Target, a UPF0302 domain-containing protein from Enterococcaceae: MANLEDKRAFVTWLIETITLKEKEAYWILNYLLNHDAILNRVHIVEKADKTPRGLIVSDNSETEEGLVLYKENHPFGDAQQIFHDIRMKYKEPLFLEVRFSGRDFNQQYQLVLEENPFLSSFDTISDEMFEKVLRDFEEKQYQEKLNCILDKLNHAIDSGNEEEFVYWSIEYQKEKNKSDD

Starting design, a 70-residue minibinder: SDEDEDEDEDEGGGEAGKRRRVRRKMKRAFRRSLEKALPEMLQMSPEEAREYLRQIHAQASALEAQLLAQ

Predicted complex (target, then binder):
Amino acid sequence: MANLEDKRAFVTWLIETITLKEKEAYWILNYLLNHDAILNRVHIVEKADKTPRGLIVSDNSETEEGLVLYKENHPFGDAQQIFHDIRMKYKEPLFLEVRFSGRDFNQQYQLVLEENPFLSSFDTISDEMFEKVLRDFEEKQYQEKLNCILDKLNHAIDSGNEEEFVYWSIEYQKEKNKSDD
Amino acid sequence: SDEDEDEDEDEGGGEAGKRRRVRRKMKRAFRRSLEKALPEMLQMSPEEAREYLRQIHAQASALEAQLLAQ
């Protein structure tokens, strides 16, 4: 579960860095920043429309509405109604989804992102298969690094360059030792 | 394999605990991106799909490094 400080930092970063499609979204996000009790009950998730009470805020690159609240699968796009709901239902959990370009591997976002507990996962990949895929790619990356260093060593030998040979020999040992970390 | 199945367990504040939490976030980000891309990857050639998967993994690894530096 993301802590309050990380959520505050994320929402602050979002307001300062991302151009949101709906101007009223800035007012709602600032309201969350000024009300710790509400922000503490905010869960940042993906697919917030699949939650009992999901607020979706989008950047200006989205073709869909930039601000929508889903309650029991019913969408509400009116900012005044959304703001009223947040103020009146301040003791209830709010599931917030922020849609912006590049979010998939964004550091600030991933630090606060929670798993959405209301999803049936799209399970075309078992946990075992996923772990194997990840492990195989990481092992290949490691072996490719070692092979690159060995190529450098061979070049140093072929050219008689003792400085390069010593340098890449040290790099080779460093890389082999990383598997223990 | 790792201890990534303990998603809700708090390992405490040490470096080992931080590395485990960061690794879990990396795995989740990689999995989300892979699952989102899967329909398109099934329409690609094997070589194209492998390259796309490599790109996703590279981005996830960069994210992991950034989170560890925090």
């Amino acid at each position: 579960m993301a802590n309050l400080e990380d959520k505050r930092a994320f929402v602050t970063w979002l307001i300062e860095t991302i151009t949101l499609k709906e101007k009223e979204a800035y007012w709602i996000l600032n309201y969350l920043l000024n009300h710790d009790a509400i922000l503490n009950r905010v869960h940042i998730v993906e697919k917030a429309d699949k939650t009992p009470r999901g607020l979706i805020v989008s950047d200006n690159s989205e073709t869909e509405e930039g601000l929508v609240l889903y309650k029991e699968n019913h969408p509400f796009g009116d900012a005044q109604q959304i703001f009223h709901d947040i103020r009146m239902k301040y003791k209830e959990p709010l599931f917030l989804e922020v849609r912006f370009s590049g979010r998939d591997f964004n550091q600030q976002y991933q630090l606060v992102l929670e798993e959405n507990p209301f999803l049936s996962s799209f399970d075309t990949i078992s946990d075992e298969m996923f772990e194997k895929v990840l492990r195989d790619f990481e092992e290949k990356q490691y072996q490719e690094k070692l092979n690159c260093i060995l190529d450098k060593l061979n070049h140093a030998i072929d050219s008689g360059n003792e400085e390069e040979f010593v340098y890449w020999s040290i790099e080779y040992q460093k890389e082999k030792n990383k598997s223990d970390d | 394999s790792d201890e990534d199945e303990d998603e809700d367990e708090d390992e405490g504040g040490g470096e080992a605990g931080k590395r485990r939490r960061v690794r879990r976030k990396m795995k989740r980000a990689f999995r989300r991106s892979l699952e989102k891309a899967l329909p398109e990857m099934l329409q690609m050639s094997p070589e194209e799909a492998r390259e796309y998967l490599r790109q996703i993994h590279a981005q996830a690894s960069a994210l992991e490094a950034q989170l560890l530096a925090q």

The site combined hydrophobic target residues, including F105, I125, F130, L134 and F137, with acidic ones such as D104, E115 and D127. Binder helix 1 supplied packing and salt bridges, while helix 2 lay mainly against target F105 and F137. All structures and binding outcomes described here are predictions, with no measurements behind them. Each mutant was made from the working design, the best obtained up to that point.

## Mutant 1: K25Q, R32I

Binder K25 hydrogen-bonded to the target backbone at Q110 and L111, and binder R32 contacted Q110, L113 and E115. Upon mutation, the complex was predicted to form far less readily. No reliable binding mode emerged. Removing two positive charges beside an acidic surface may have been responsible.

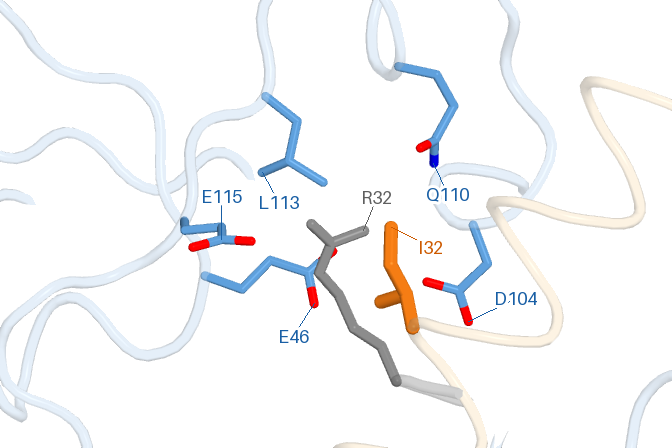
R32I near target Q110, L113 and E115, with the old side chain gray, the new one orange and target residues blue. Here and below, any dashes link polar atoms that lie close in one sampled model; the discussion ignores those that don't recur across predictions.

## Mutant 2: R23Y, R28L, Q70E

Binder R23 and R28 formed salt bridges with target E138 and E115, respectively, and binder Q70 rested on Q107. The combination was predicted to be about neutral for binding and was not kept. Y23 packed against and hydrogen-bonded to E138, while L28 and E70 only grazed their partners. The tyrosine may have offset losses that included binder R32's salt bridge to E115.

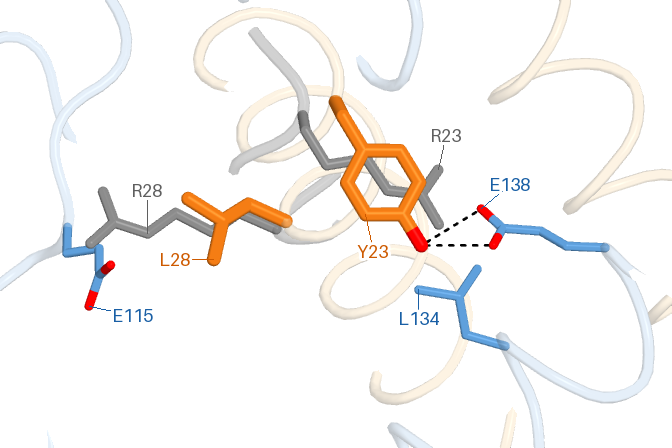
R23Y and R28L with target E115, L134 and E138.

## Mutant 3: S1Q, R32W, Q59F

Binder S1 had no lasting contact, R32 engaged target Q110, L113 and E115, and binder Q59 lay on F105. As a result of these mutations, much predicted affinity was lost. The binder could not be placed with confidence. Either bulky aromatic residue might have fitted poorly, but their effects were not separated.

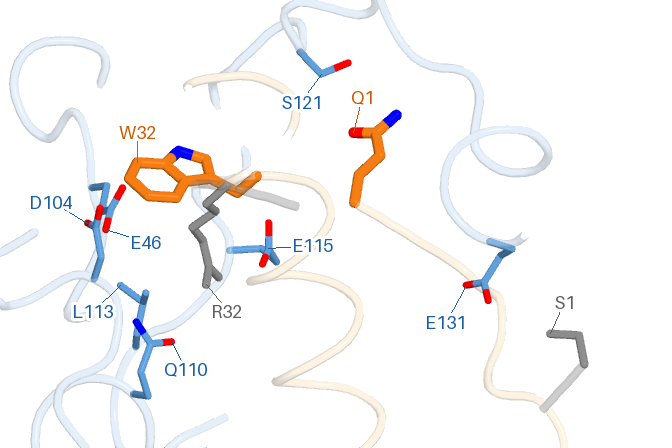
R32W and S1Q laid onto the earlier design's pose, with target residues including Q110, L113 and E115.

## Mutant 4: F30L

Binder F30 sat against target F130 and L134. Introducing leucine improved predicted binding, and this became the working design. L30 retained F130, while binder R23, M26 and S33 gained contacts with target Q141, F137 and D104, respectively. Although some other contacts lapsed, the smaller hydrophobic side chain probably let helix 1 settle more favorably.

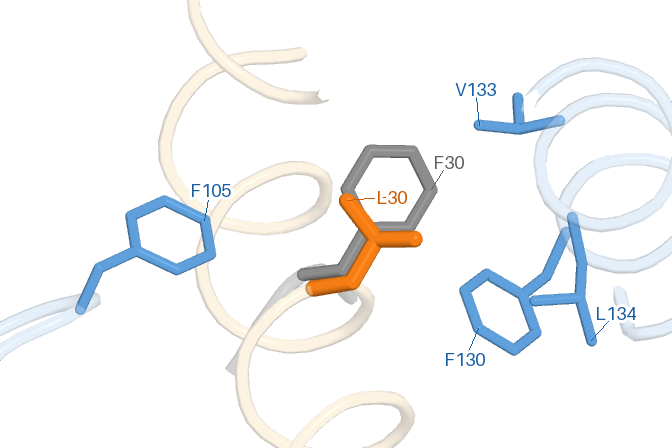
F30L with target F105, F130, V133 and L134.

## Mutant 5: A29F, K36W, S61Q

Binder A29 lay against target F105 and Q110, K36 paired with target E46 and D104, and S61 skimmed target F137 and Q141. In this mutant, modelled binding was far weaker than in the working design. No dependable pose was found. Crowding at position 29 and loss of the lysine's charge were both plausible causes.

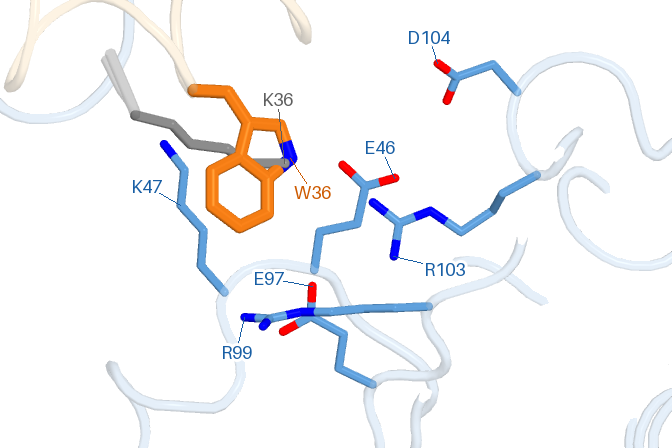
K36W with target residues including E46, R103 and D104.

## Mutant 6: I56M, S61I

Binder I56 contacted target F105, and S61 scarcely reached target F137 and Q141. Upon mutation, the complex was predicted to form more readily, and both changes were carried forward. M56 stayed on F105, I61 made no persistent contact, and binder K27 and L53 regained packing on target F130 and F137, respectively. Flexible methionine may have eased the fit, though the contacts did not show which mutation helped.

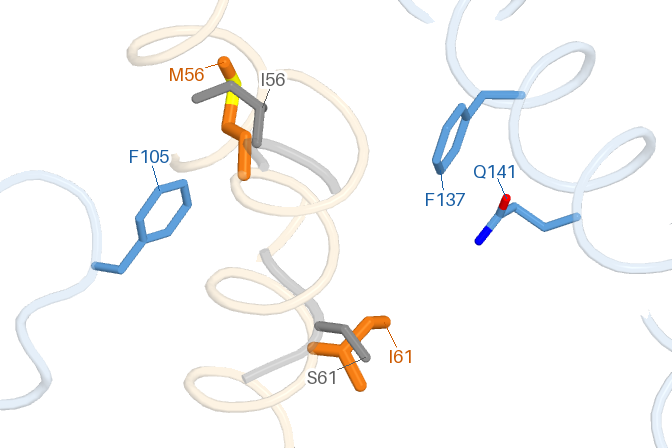
I56M and S61I with target F105, F137 and Q141.

## Mutant 7: K27R

Binder K27 lay across target F130 and L134 and formed a salt bridge with E131. The mutation was a large setback for predicted binding. R27 kept the salt bridge but neither packing contact, and binder R23 lost its pairing with E138. Lysine's hydrocarbon stem apparently suited this hydrophobic patch in a way that arginine, despite its equal charge, did not.

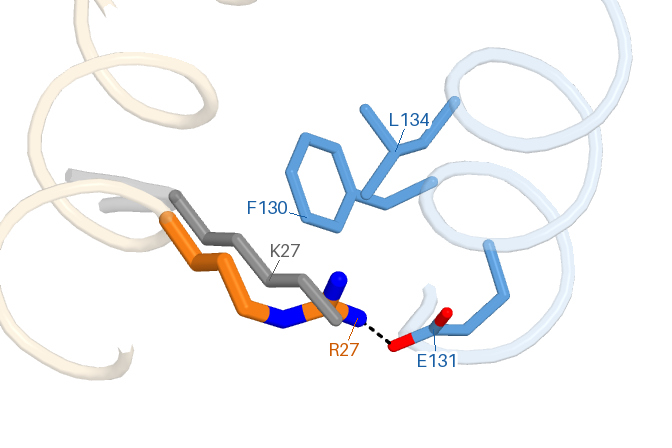
K27R with target F130, E131 and L134.

## Mutant 8: K36W

Binder K36 bridged target E46 and D104, close to the positive R103. As a result of this mutation alone, predicted affinity was lost. W36 hydrogen-bonded to target E46, probably a poor exchange for the salt bridges. The decline was smaller than in mutant 5, suggesting that A29F or S61Q had added to the damage there.

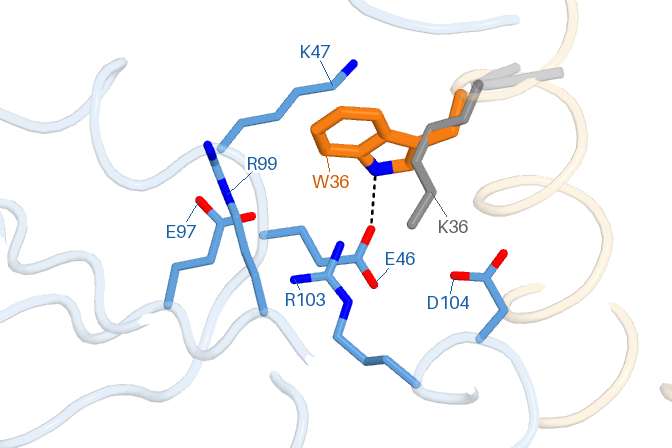
K36W beside target E46, R103 and D104.

## Mutant 9: A29L, L30N, Q59S

Binder A29 touched target F105 and Q110, while binder L30 and Q59 touched F130 and F105, respectively. Introducing these mutations brought a steep decline in predicted binding. The binder's placement became uncertain. Putting polar asparagine on a hydrophobic patch was a likely cost, although either other mutation could have contributed.

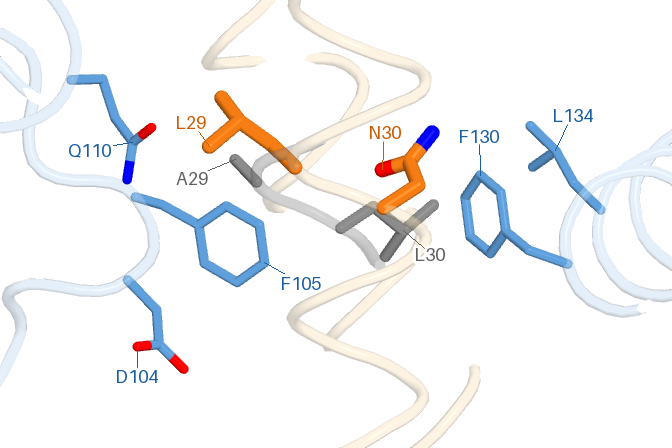
L30N and A29L laid onto the earlier design's pose, with target F105, Q110, F130 and L134.

## Mutant 10: E9A, R54D, H57I

Binder E9 had no stable contact, R54 and H57 both lay on target F137, and H57 also packed against and hydrogen-bonded to E138. The combination was a winner for predicted binding and became the working design. D54 formed a salt bridge with target K140 despite the nearby D136, and I57 nestled against V133, D136, F137 and K140. A9 remained uninvolved, so the gain probably came from the new charge pair, the broader packing, or both.

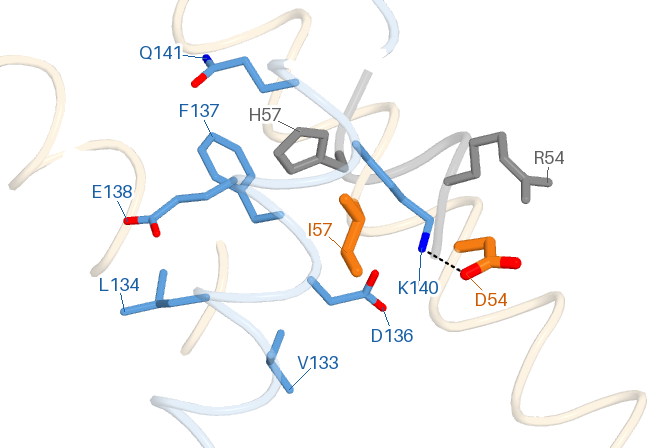
H57I and R54D with target V133, D136, F137 and K140.

## Mutant 11: R28M

Binder R28 by now only brushed target E115. With methionine in its place, predicted affinity was essentially neither gained nor lost, and the working design stood. M28 was equally marginal, and some contacts shifted elsewhere. Together with mutant 2, this suggested that position 28 contributed little.

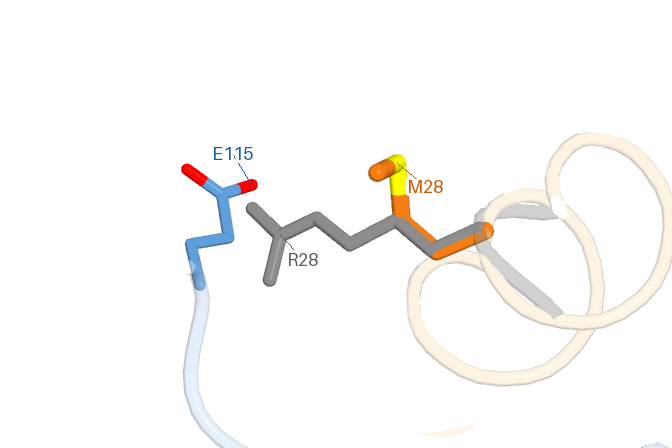
R28M with target E115.

## Mutant 12: R31Y, D54F

Binder R31 formed salt bridges with target D123 and D127, hydrogen-bonded to the I125 backbone and leaned on F130; binder D54 paired with K140. Introducing the two aromatic residues sharply reduced predicted binding. The pose shifted, with Y31 lying along target F122 to I125 and F54 against F137 and K140. The new packing apparently could not replace the lost salt bridges.

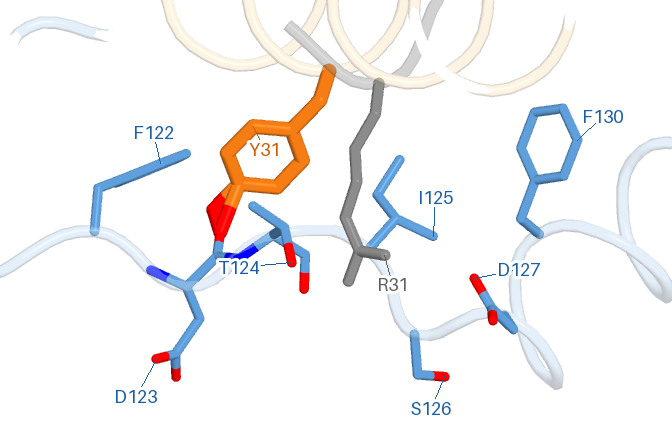
R31Y with target F122 to D127 and F130.

## Mutant 13: A29L, R32H

Binder A29 contacted target F105 and Q110, while R32 rested on target L113 and paired with E115. In this mutant, computed binding was far weaker than in the working design. L29 kept alanine's partners, but H32 had no sustained contact, and binder L30 and S33 lost packing on F105 and D104, respectively. The shorter, mostly neutral histidine probably could not stand in for arginine, and leucine may also have displaced its neighbors.

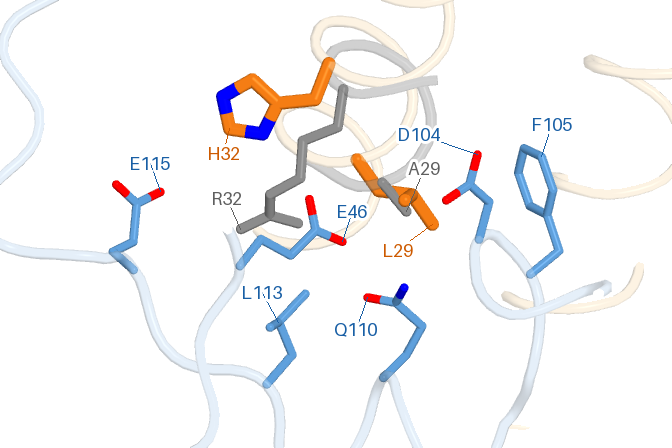
A29L and R32H with target F105, Q110, L113 and E115.

## Mutant 14: L53I, I57M, L63Q

Binder L53 touched target V133, I57 covered the patch around target F137, and L63 met target F105, Q107 and Q110. Upon mutation, the complex was expected to form much less readily. Without a trustworthy pose, contacts could not explain this, although altering three hydrophobic residues at once may have undermined helix 2's packing.

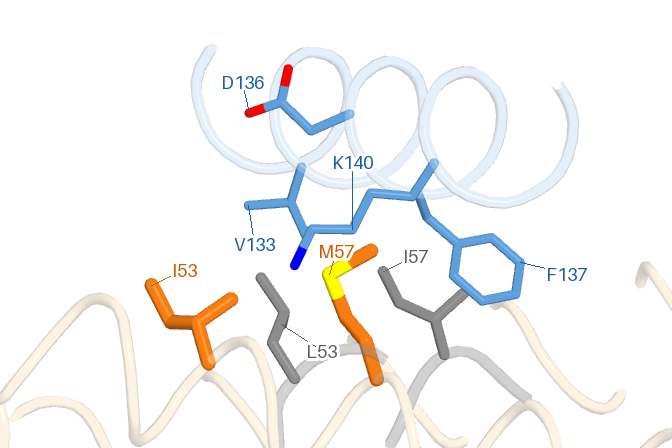
I57M and L53I with target V133, D136, F137 and K140.

## Mutant 15: M56Y, I61Q

Binder M56 lay on target F105, and I61 had by now come to rest against target F137, K140, Q141 and E144. The pair was a heavy loss for predicted binding. Y56 still met F105, but Q61 retained only F137, and binder D54 and I57 stopped packing against K140. Reduced coverage of this target helix was a likely cause, though the tyrosine's bulk could also have mattered.

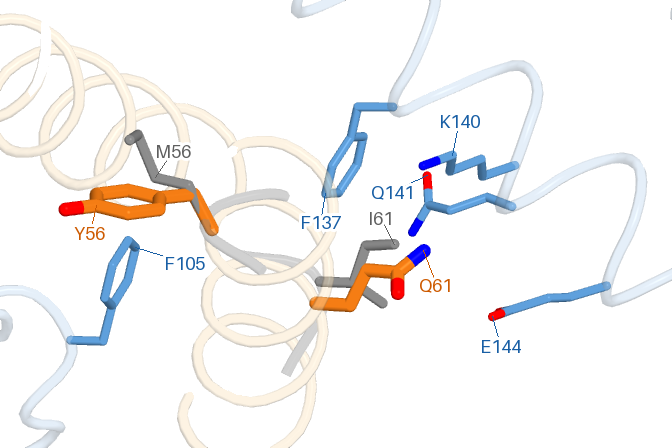
I61Q and M56Y with target F105, F137, K140, Q141 and E144.

## Mutant 16: K36E, R50Q, D54E

Binder K36 formed salt bridges with target E46 and D104, R50 with target D136, and D54 with target K140. As a result of the mutations, predicted affinity fell. E36 faced like charges, Q50 had no lasting contact, and E54 hardly reached K140. Poorer charge matching was the probable reason, consistent with mutant 8.

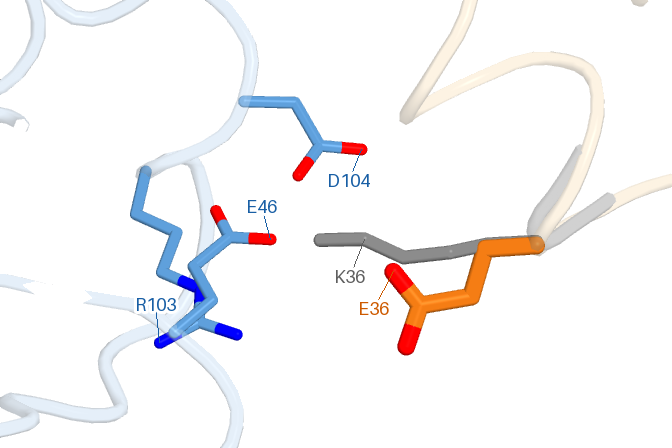
K36E with target E46, R103 and D104.

## The resulting design

The best design was mutant 10, which carried E9A, F30L, R54D, I56M, H57I and S61I. It was predicted to bind far better than the starting design, and its interface was modelled with confidence.

Final sequence: SDEDEDEDADEGGGEAGKRRRVRRKMKRALRRSLEKALPEMLQMSPEEAREYLDQMIAQAIALEAQLLAQ

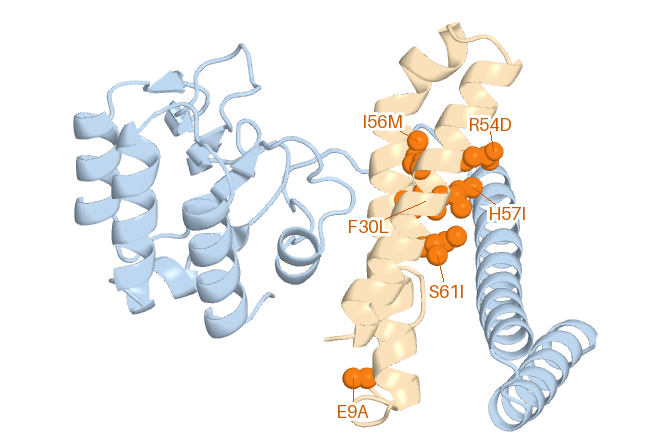
The whole final complex, with the target pale blue, the binder pale orange and side chains that differ from the start as orange spheres.

The predictions favored a binder that covered the target's hydrophobic residues with modestly sized nonpolar side chains. On helix 1, leucine outperformed phenylalanine at position 30, against target F130. On helix 2, the favored set was I57 and I61 around target F137, L53 on V133, and M56 and L63 on F105. Every mutant that enlarged binder A29 or made position 30, 61 or 63 more polar in place of a hydrophobic residue fared much worse, though each carried other mutations too.

Around this core, the predictions favored complementary charges: binder R31 toward target D123 and D127, R32 toward target E115, K36 toward target E46 and D104, and D54 toward target K140. Single mutations supported lysine at both 36 and 27, the latter apparently for its packing on target L134; the other charge preferences rested on combined mutations. Position 28 tolerated substitution. The changes to avoid were trading these charge pairs for aromatic bulk, placing an acidic residue opposite target E46 and D104, and treating arginine as interchangeable with lysine at position 27.